Our target was a VCBS repeat-containing protein from Nitrospirota.

The target sequence, possibly a single domain of that protein: MLRTFFLLSMPWLCLSACINTEPPSNPFREPVNYAVGESPSHMVVADLNADAAVDIIIANSQDNNISILFGKNDGSFPNIRTLKTGRQPRWVVAGDFNEDQKIDLGVVNNGGDNIVILLNQGGGNFLKSMRIKTKRSPQSATVNDFNGDGHLDIAIVSRFDYLLILLGDGSGRFKRKKEIDTGAIPTDIISGDFNGNGLIDLLTANNGTPSSDLLFFWGKGDGNFVEGTHYRTGMNPLAVITADFNKDSYPDLLAVNGMGDSLTLFVSNAEGKGFEKVSDFGADGGPTSVIAHDFNGDTLLDLVVTNTRSSNISYLTGKKDGRFNHPPLNLYTGKAPFYVVTGDFNQDGRMDIAVTNNNEASLSVLLAKNADF

The starting minibinder, 64 residues long: DKHEEVSELINEIFKLIKKGKPKDFDKIKKLYNVAKKIIKTHGGFNPQVKEEMEYFKDYLKKKK

Here is the predicted structure of the unmutated complex.
């Protein structure tokens, strides 16, 4: 009994499990919290006032406004502005929509069934220029040049299984295209060249019945799309990101399954020819958002995941094969963290993070620790 | 599990609302009340589920 315990059971299993069950070292400093509006959800980073400091824009869904946090290059956000935008803002996009070299905003108002275009008049002072009706309950949006005309366009997904394309004309105005029926309940959308043909494609995350998936829409280069392949996820995907996780130079996919309590990793099989599910893994309860970056300096992409139900974030270090080490390091930022972004908020060359705490009306900013020299 | 059951109920409600047939109003209300009870009893649902349920609540208040 003791011999079996010594050789095969407790010491060896404990040592092996301790090596595999130890969380990574914390790459972040203690959170600094900022008061924002009620139910902060999505956020975006940009330089809105041309001071080279990264600013943060947050949708406060229960206050029907956005918060704009103007950064200082020391990692602090001393100037916070609030701007009414519409009912239940859910998503914010940023871009130079009128080509005046100032970053403008598009605010997706879920409760108002619209997107509001805010043109930057300089110094982060915004003028509402358009209120564009969407389909019911818009959730997420992405910005790209979908028709190759050099002007930024917007793609918006709505919970009633619609995808809407807004074509920009470079003046800050947009024209609706005929909407596309997605056949599912989309929760997120991203854009990029996913098949390597030089044309901008779309990828939606869908809470479908009986199963949830990712769905490609292959761009034709003229603002029209062709429905592509479905890739099954876990239950209720709330986010999808792309990155080269296995260093083969092709973008891979990572879906965040909120009700499935999991993330799903898909790796590219070939040069945009398709994807293969290679991993389902957990972080903690009710994940809602994820970012990827090399936080520990080993050249492998690491993850930070917001776990809304368990009220923490998870830090997972990457592996050479594109998978992730376990267990995660779990950190508290506030109640029900919902969305996470990266930025170099103190201009020290290391990427920091910011997290919205949906049940606390706060933003947490976590600066990266200094490198050991 | 109860999270999958709620997801299926929500998806069915969205499908019925999209069809927009007046005869489906009572069915939507029934499904909404089942989902609402499960959510209250079991907890642990993310904010997006709350947003969907608020949307359905508002839909059911409107006269059809």
């Amino acid at each position: 009994m003791l011999r079996t315990f010594f050789l095969l059971s407790m010491p060896w299993l404990c040592l092996s499990a301790c090596i595999n069950t130890e969380p990574p070292s914390n790459p972040f400093r203690e959170p600094v919290n900022y008061a924002v509006g009620e139910s902060p959800s999505h956020m975006v980073v940009a330089d809105l006032n041309a001071d080279a400091a990264v600013d943060i824009i947050i949708a406060n869904s229960q206050d029907n406004n956005i918060s704009i946090l103007f950064g200082k290059n020391d990692g602090s956000f001393p100037n916070i502005r609030t701007l009414k935008t519409g009912r239940q803002p859910r998503w914010v996009v940023a871009g130079d929509f009128n080509e005046d070299q100032k970053i403008d905003l598009g605010v997706v108002n879920n409760g108002g069934d619209n997107i509001v275009i805010l043109l930057n008049q300089g110094g982060g002072n915004f003028l509402k220029s358009m209120r564009i009706k969407t389909k019911r309950s818009p959730q997420s949006a992405t910005v790209n040049d979908f028709n190759g005309d050099g002007h930024l366009d917007i793609a918006i997904v709505s919970r009633f299984d619609y995808l809407l394309i807004l074509l920009g004309d470079g003046s800050g105005r947009f024209k609706r295209k005929k909407e596309i029926d997605t056949g599912a309940i989309p929760t997120d959308i991203i854009s990029g060249d996913f098949n390597g043909n030089g044309l901008i494609d779309l990828l939606t995350a869908n809470n479908g019945t009986p199963s949830s998936d990712l769905l490609f829409f292959w761009g034709k280069g003229d603002g029209n799309f062709v429905e592509g392949t479905h890739y099954r996820t876990g239950m209720n995907p709330l986010a999808v990101i792309t990155a080269d996780f296995n260093k083969d130079s092709y973008p891979d996919l990572l879906a965040v399954n909120g009700m499935g309590d999991s993330l799903t990793l898909f790796v590219s099989n070939a040069e945009g020819k398709g994807f293969e599910k290679v991993s389902d893994f957990g972080a903690d309860g009710g994940p809602t958002s994820v970012i990827a970056h090399d936080f520990n300096g080993d050249t492998l992409l690491d993850l930070v995941v917001t776990n809304t139900r368990s009220s923490n974030i998870s830090y997972l270090t990457g592996k050479k094969d594109g998978r992730f080490n376990h267990p995660p390091l779990n950190l508290y930022t506030g109640k029900a963290p919902f969305y996470v972004v990266t930025g170099d908020f103190n201009q020290d060359g290391r990427m920091d993070i910011a997290v919205t705490n949906n049940n606390e009306a706060s933003l947490s900013v976590l600066l990266a620790k200094n490198a050991d020299f | 599990d109860k999270h999958e059951e709620v997801s299926e109920l929500i998806n069915e409600i969205f499908k019925l609302i999209k069809k927009g047939k007046p005869k489906d109003f009572d069915k939507i209300k029934k499904l909404y009340n089942v989902a609402k009870k499960i959510i209250k009893t079991h907890g642990g649902f993310n904010p997006q589920v709350k947003e969907e349920m608020e949307y359905f609540k508002d839909y059911l208040k409107k006269k059809k």

The structures and outcomes here all came from computational prediction, judged at the binding interface, and none was measured.

We began with E52Q, in the binder's third helix, and predicted engagement with the target remained steady. Glutamine rested against the target's Arg159 just as glutamate had, and the binder's Tyr59 picked up a contact with the target's Arg136. Removing the charge made no clear difference, so the starting design stayed on as the parent sequence.

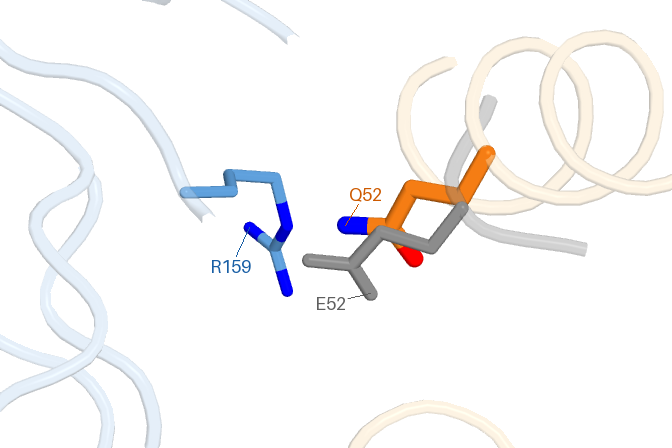
E52Q beside the target's Arg159, with the old side chain in gray, the new one in orange and the target in blue. Only one of the repeated predictions is pictured each time, with dashes for its possible hydrogen bonds; only those that persist from model to model count as bonds in the text.

Next came F14L/K18N, in the first helix, and predicted affinity was lost relative to the parent sequence. Phe14 had lain against the target's Arg159, Phe160 and Ile185. Lys18 had met the target's Tyr162 and formed salt bridges with Asp161 and Asp181. The variant could not be placed reliably on the target. Shrinking the aromatic side chain or removing the positive charge might each explain that, but the swaps came together, and both were dropped.

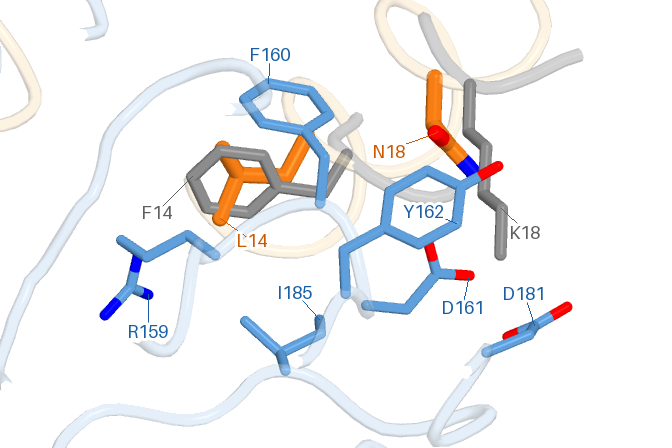
F14L/K18N with the target's Arg159, Phe160, Asp161, Tyr162, Asp181 and Ile185.

The H3A variant showed improved predicted binding. Near the start of the first helix, histidine had only grazed the target's Met259 and Arg309. Alanine settled against Met259, and so did the binder's Val6. A small side chain may have let this end of the helix sit closer. This variant became the parent sequence.

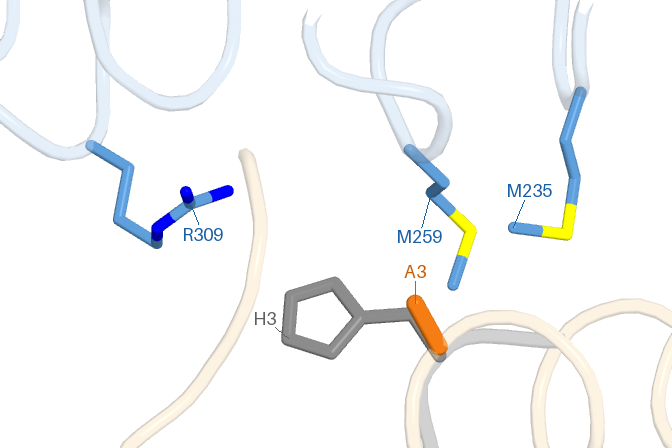
H3A with the target's Met235, Met259 and Arg309.

One residue along, the model said that E4D likely diminished binding. Both glutamate and aspartate touched the target's Met235, so the contacts alone did not explain it. Aspartate keeps the charge but is one carbon shorter, and perhaps offered the methionine less surface. We kept Glu4.

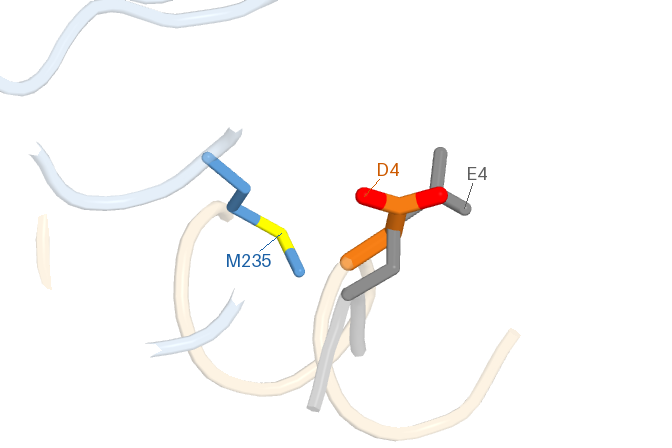
E4D beside the target's Met235.

With E4Q at the same position, the parent sequence was matched as a predicted binder, and stayed in place. Glutamine, which has glutamate's length without its charge, also lay against the target's Met235. Taken together, these two steps suggested that reach mattered more than charge here.

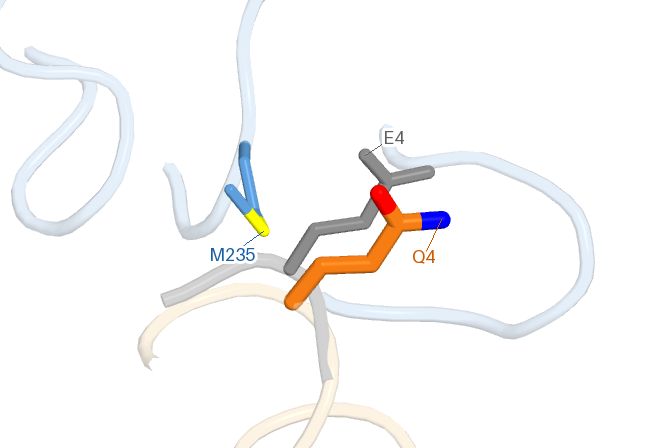
E4Q beside the target's Met235.

Back in the third helix, we tried E52R, and predicted engagement faded sharply. In the current parent sequence, Glu52 both touched the target's Arg159 and formed a salt bridge with it. With arginine there, the model found no dependable binding arrangement. A neutral residue had been tolerated earlier, so the likely trouble was a bulky positive group facing another arginine. The swap was discarded.

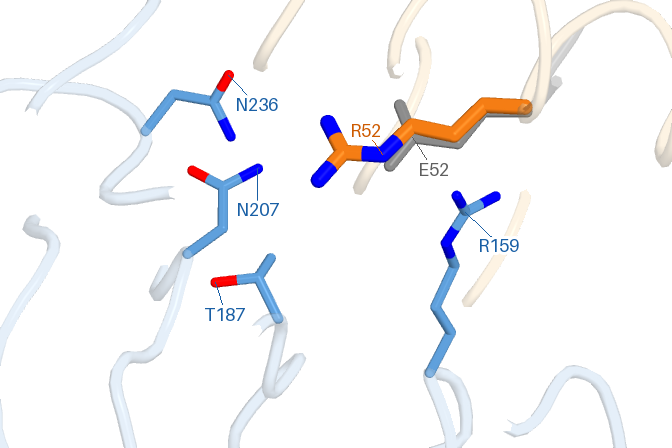
E52R with the target's Arg159, Thr187, Asn207 and Asn236.

As a result of A3I, predicted affinity fell. Isoleucine still reached the target's Met259, but the binder's Val6 lost that contact, and its Asn46 lost a hydrogen bond to the target's Asn236. A new salt bridge from the binder's Asp58 to the target's Arg87 did not make up the difference. Like histidine, isoleucine may have been too bulky, and Ala3 stayed.

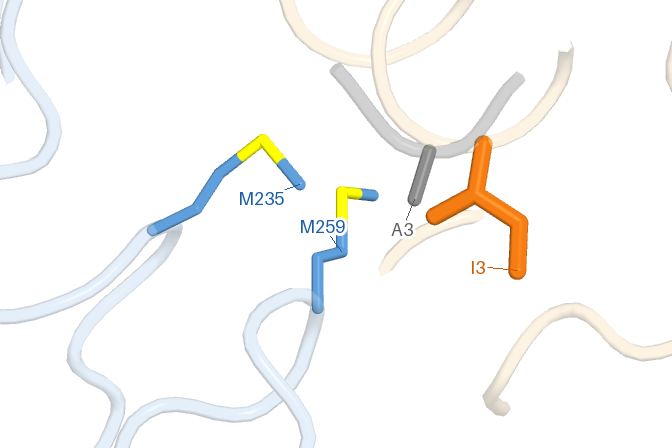
A3I with the target's Met235 and Met259.

The N11D variant, in the middle of the first helix, showed reduced binding in the model. Aspartate kept asparagine's contact with the target's Ile185 and even added a hydrogen bond to Thr209. One possible reading is that stripping water from a charged group beside a hydrophobic residue cost more than the bond returned. We did not carry it forward.

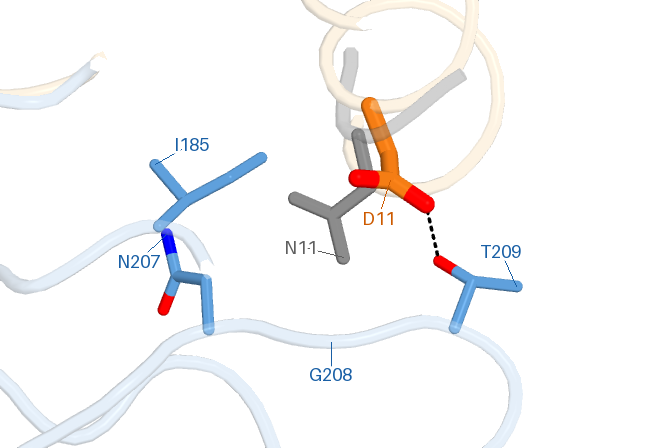
N11D with the target's Ile185, Asn207, Gly208 and Thr209.

Moving to the loop before the third helix, the model said N46F likely weakened binding. Asparagine had been hydrogen-bonded to the target's Asn236. Phenylalanine, whose side chain cannot make that bond, lay instead against Gly258, Met259 and Gly286. The binder's Ala3 and Val6 both came away from Met259, so the ring may have crowded out the first helix. Asn46 was retained.

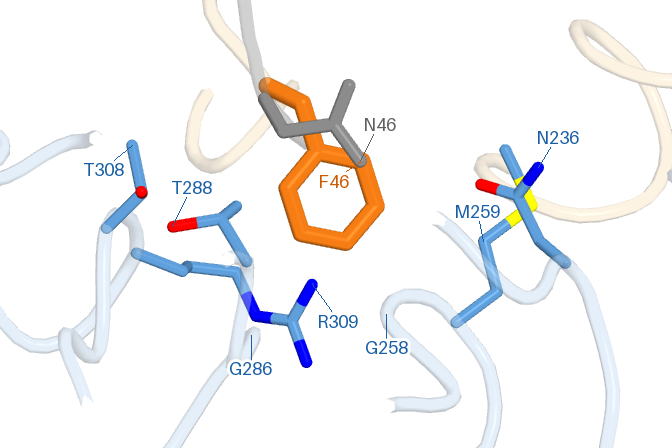
N46F with the target's Asn236, Gly258, Met259, Gly286, Thr288, Thr308 and Arg309.

Next door we tried F45L, and the parent sequence remained the better predicted binder. Leucine touched the target's Met259 as phenylalanine had, but the binder's Ala3 no longer did, while the bridge from its Asp58 to the target's Arg87 appeared again. The larger ring may have better supported the packing around the methionine, and we kept it.

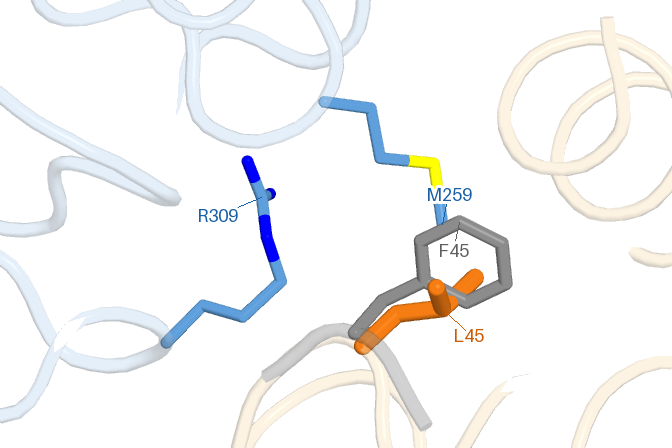
F45L with the target's Met259 and Arg309.

With S7N, in the first helix, predicted engagement intensified. Serine had rested on the target's Met235. Asparagine kept that contact, reached Met259 and hydrogen-bonded to Asn207, plausibly because its amide extends farther than serine's hydroxyl. The binder's Asn11 also bonded to Asn207, and its Asp58 paired with the target's Arg87. This became the parent sequence.

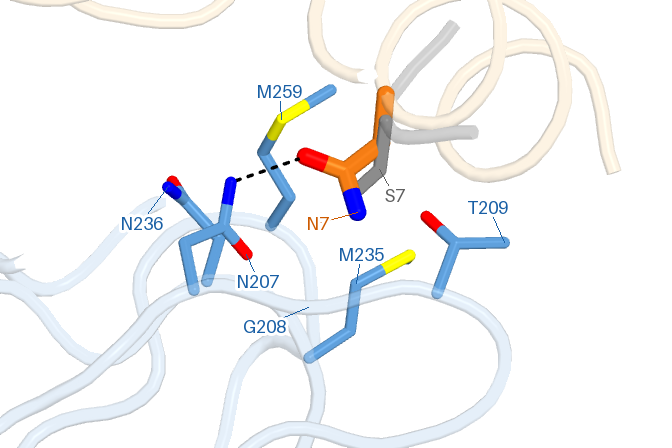
S7N with the target's Asn207, Gly208, Thr209, Met235, Asn236 and Met259.

The following step was N11I/E51Q, and predicted affinity was gained. In the first helix, Asn11 had touched the target's Ile185 and bonded to Asn207; isoleucine gave up the bond but fitted against Ile185, Asn207, Gly208 and Thr209. In the third helix, Glu51 had formed salt bridges with the target's Arg90 and Arg159; glutamine instead leaned on Asn110 and hydrogen-bonded to it. A nonpolar residue at 11 was consistent with aspartate's poor showing there, but neither swap was tested alone, so neither could take the credit. Both were carried forward.

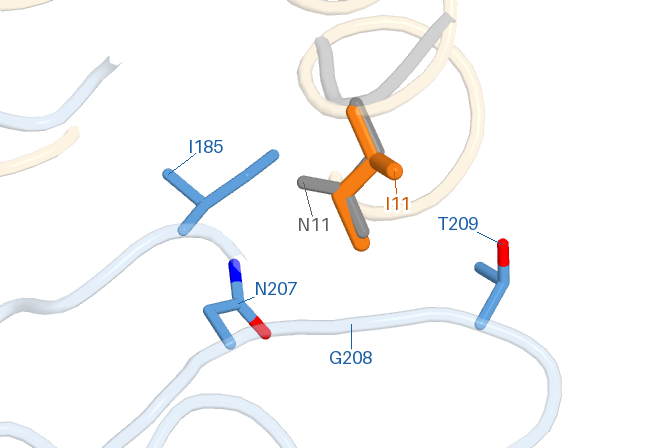
N11I with the target's Ile185, Asn207, Gly208 and Thr209.

The E52D variant showed improved binding in the prediction. Aspartate kept the salt bridge to the target's Arg159 without glutamate's packing, and the binder's Gln48 now lay against that arginine. Gln48 also lost a hydrogen bond to the target's Arg90, and the binder's Val6 and Phe45 left the target's Met259. Despite those losses, the shorter acid may have held the charge pair while making room for Gln48. It joined the parent sequence.

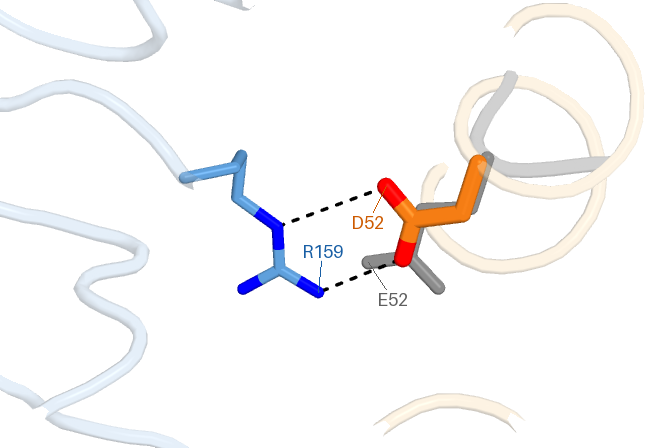
E52D beside the target's Arg159.

Late in the third helix, the model said K61E likely had no effect on binding. Neither lysine nor glutamate made a lasting contact with the target, which probably explains why reversing the charge mattered so little. The parent sequence stood.

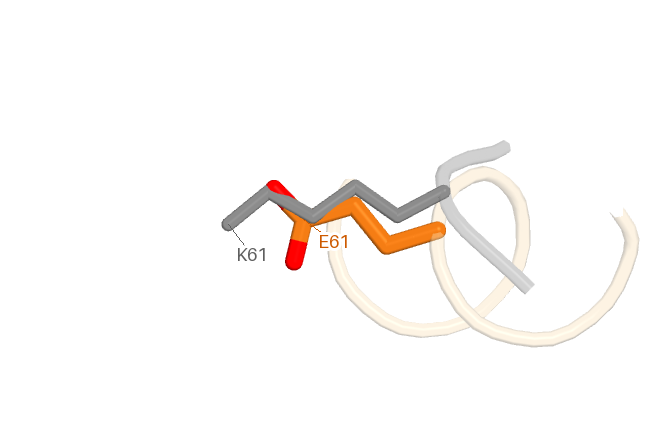
K61E, with no target residue near enough to be drawn.

With V49I, early in that helix, the parent sequence was about equalled as a predicted binder. Both side chains touched the target's Met259, and the binder's Val6 regained its contact there. The extra carbon seemed to fit without adding any clear benefit, so Val49 stayed.

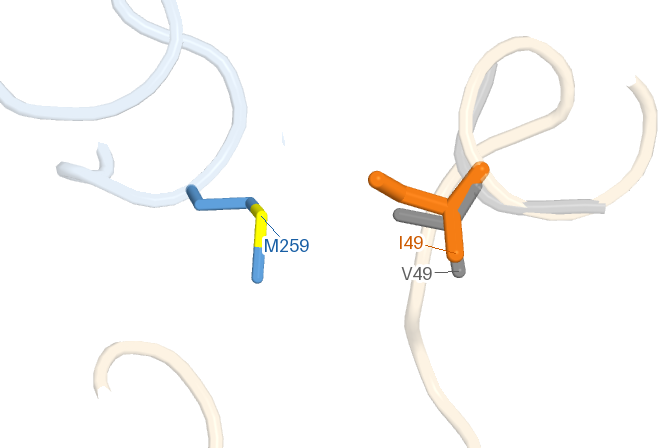
V49I beside the target's Met259.

With K62E, near the binder's C-terminus, predicted engagement held steady. Lysine had sat close to the target's Arg87, a like charge. Glutamate removed that pairing but found no stable partner, and the binder's Val49 lost touch with the target's Met259. Any repulsion may have been mild at this edge of the interface, and we left the swap out.

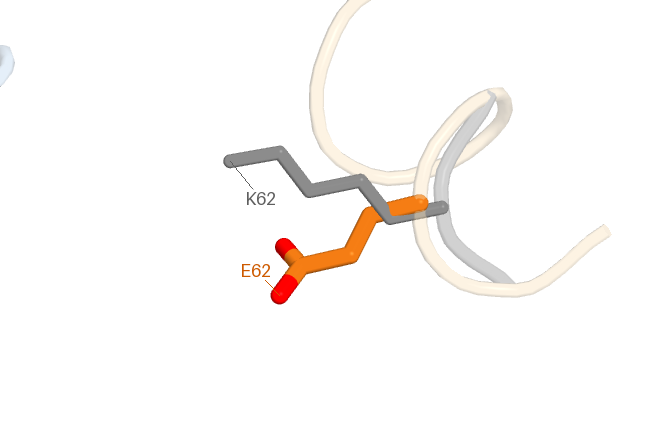
K62E, with no target residue close enough to be shown.

The best design overall therefore carried H3A/S7N/N11I/E51Q/E52D. It was predicted to bind far better than the starting design, and its interface was modelled with confidence.

Its sequence: DKAEEVNELIIEIFKLIKKGKPKDFDKIKKLYNVAKKIIKTHGGFNPQVKQDMEYFKDYLKKKK

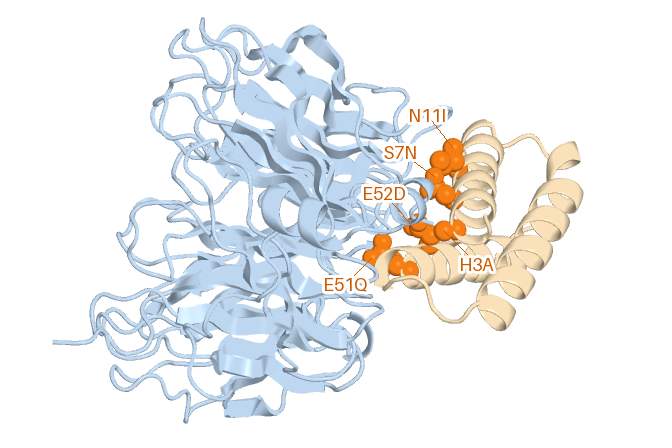
The whole final complex, with the target in pale blue, the binder in pale orange and the side chains that differ from the start as orange spheres.

So what did this target want? Along the binder's first helix, the predictions favored a small residue at 3 and a side chain of glutamate's length at 4, charged or not, against the target's Met235. They favored asparagine at 7, bonding to the target's Asn207, and isoleucine at 11 against the target's Ile185, though that arrived together with glutamine at 51. The binder's Phe14 and Lys18 were best kept as a pair, the ring on the target's Phe160 and the positive charge by its Asp161 and Asp181.

In the binder's loop, the predictions favored phenylalanine at 45 and a hydrogen-bonding asparagine at 46. In the third helix, they favored a short acid at 52 facing the target's Arg159, while 49 accepted valine or isoleucine, and 61 and 62 tolerated either charge. The binder's Pro47, Gln48, Glu54, Tyr55 and Asp58 also carried the final interface, but were never varied. The changes to avoid, on these predictions, were bulk at 3 or 46, aspartate at 4 or 11, leucine at 45 and, above all, arginine at 52.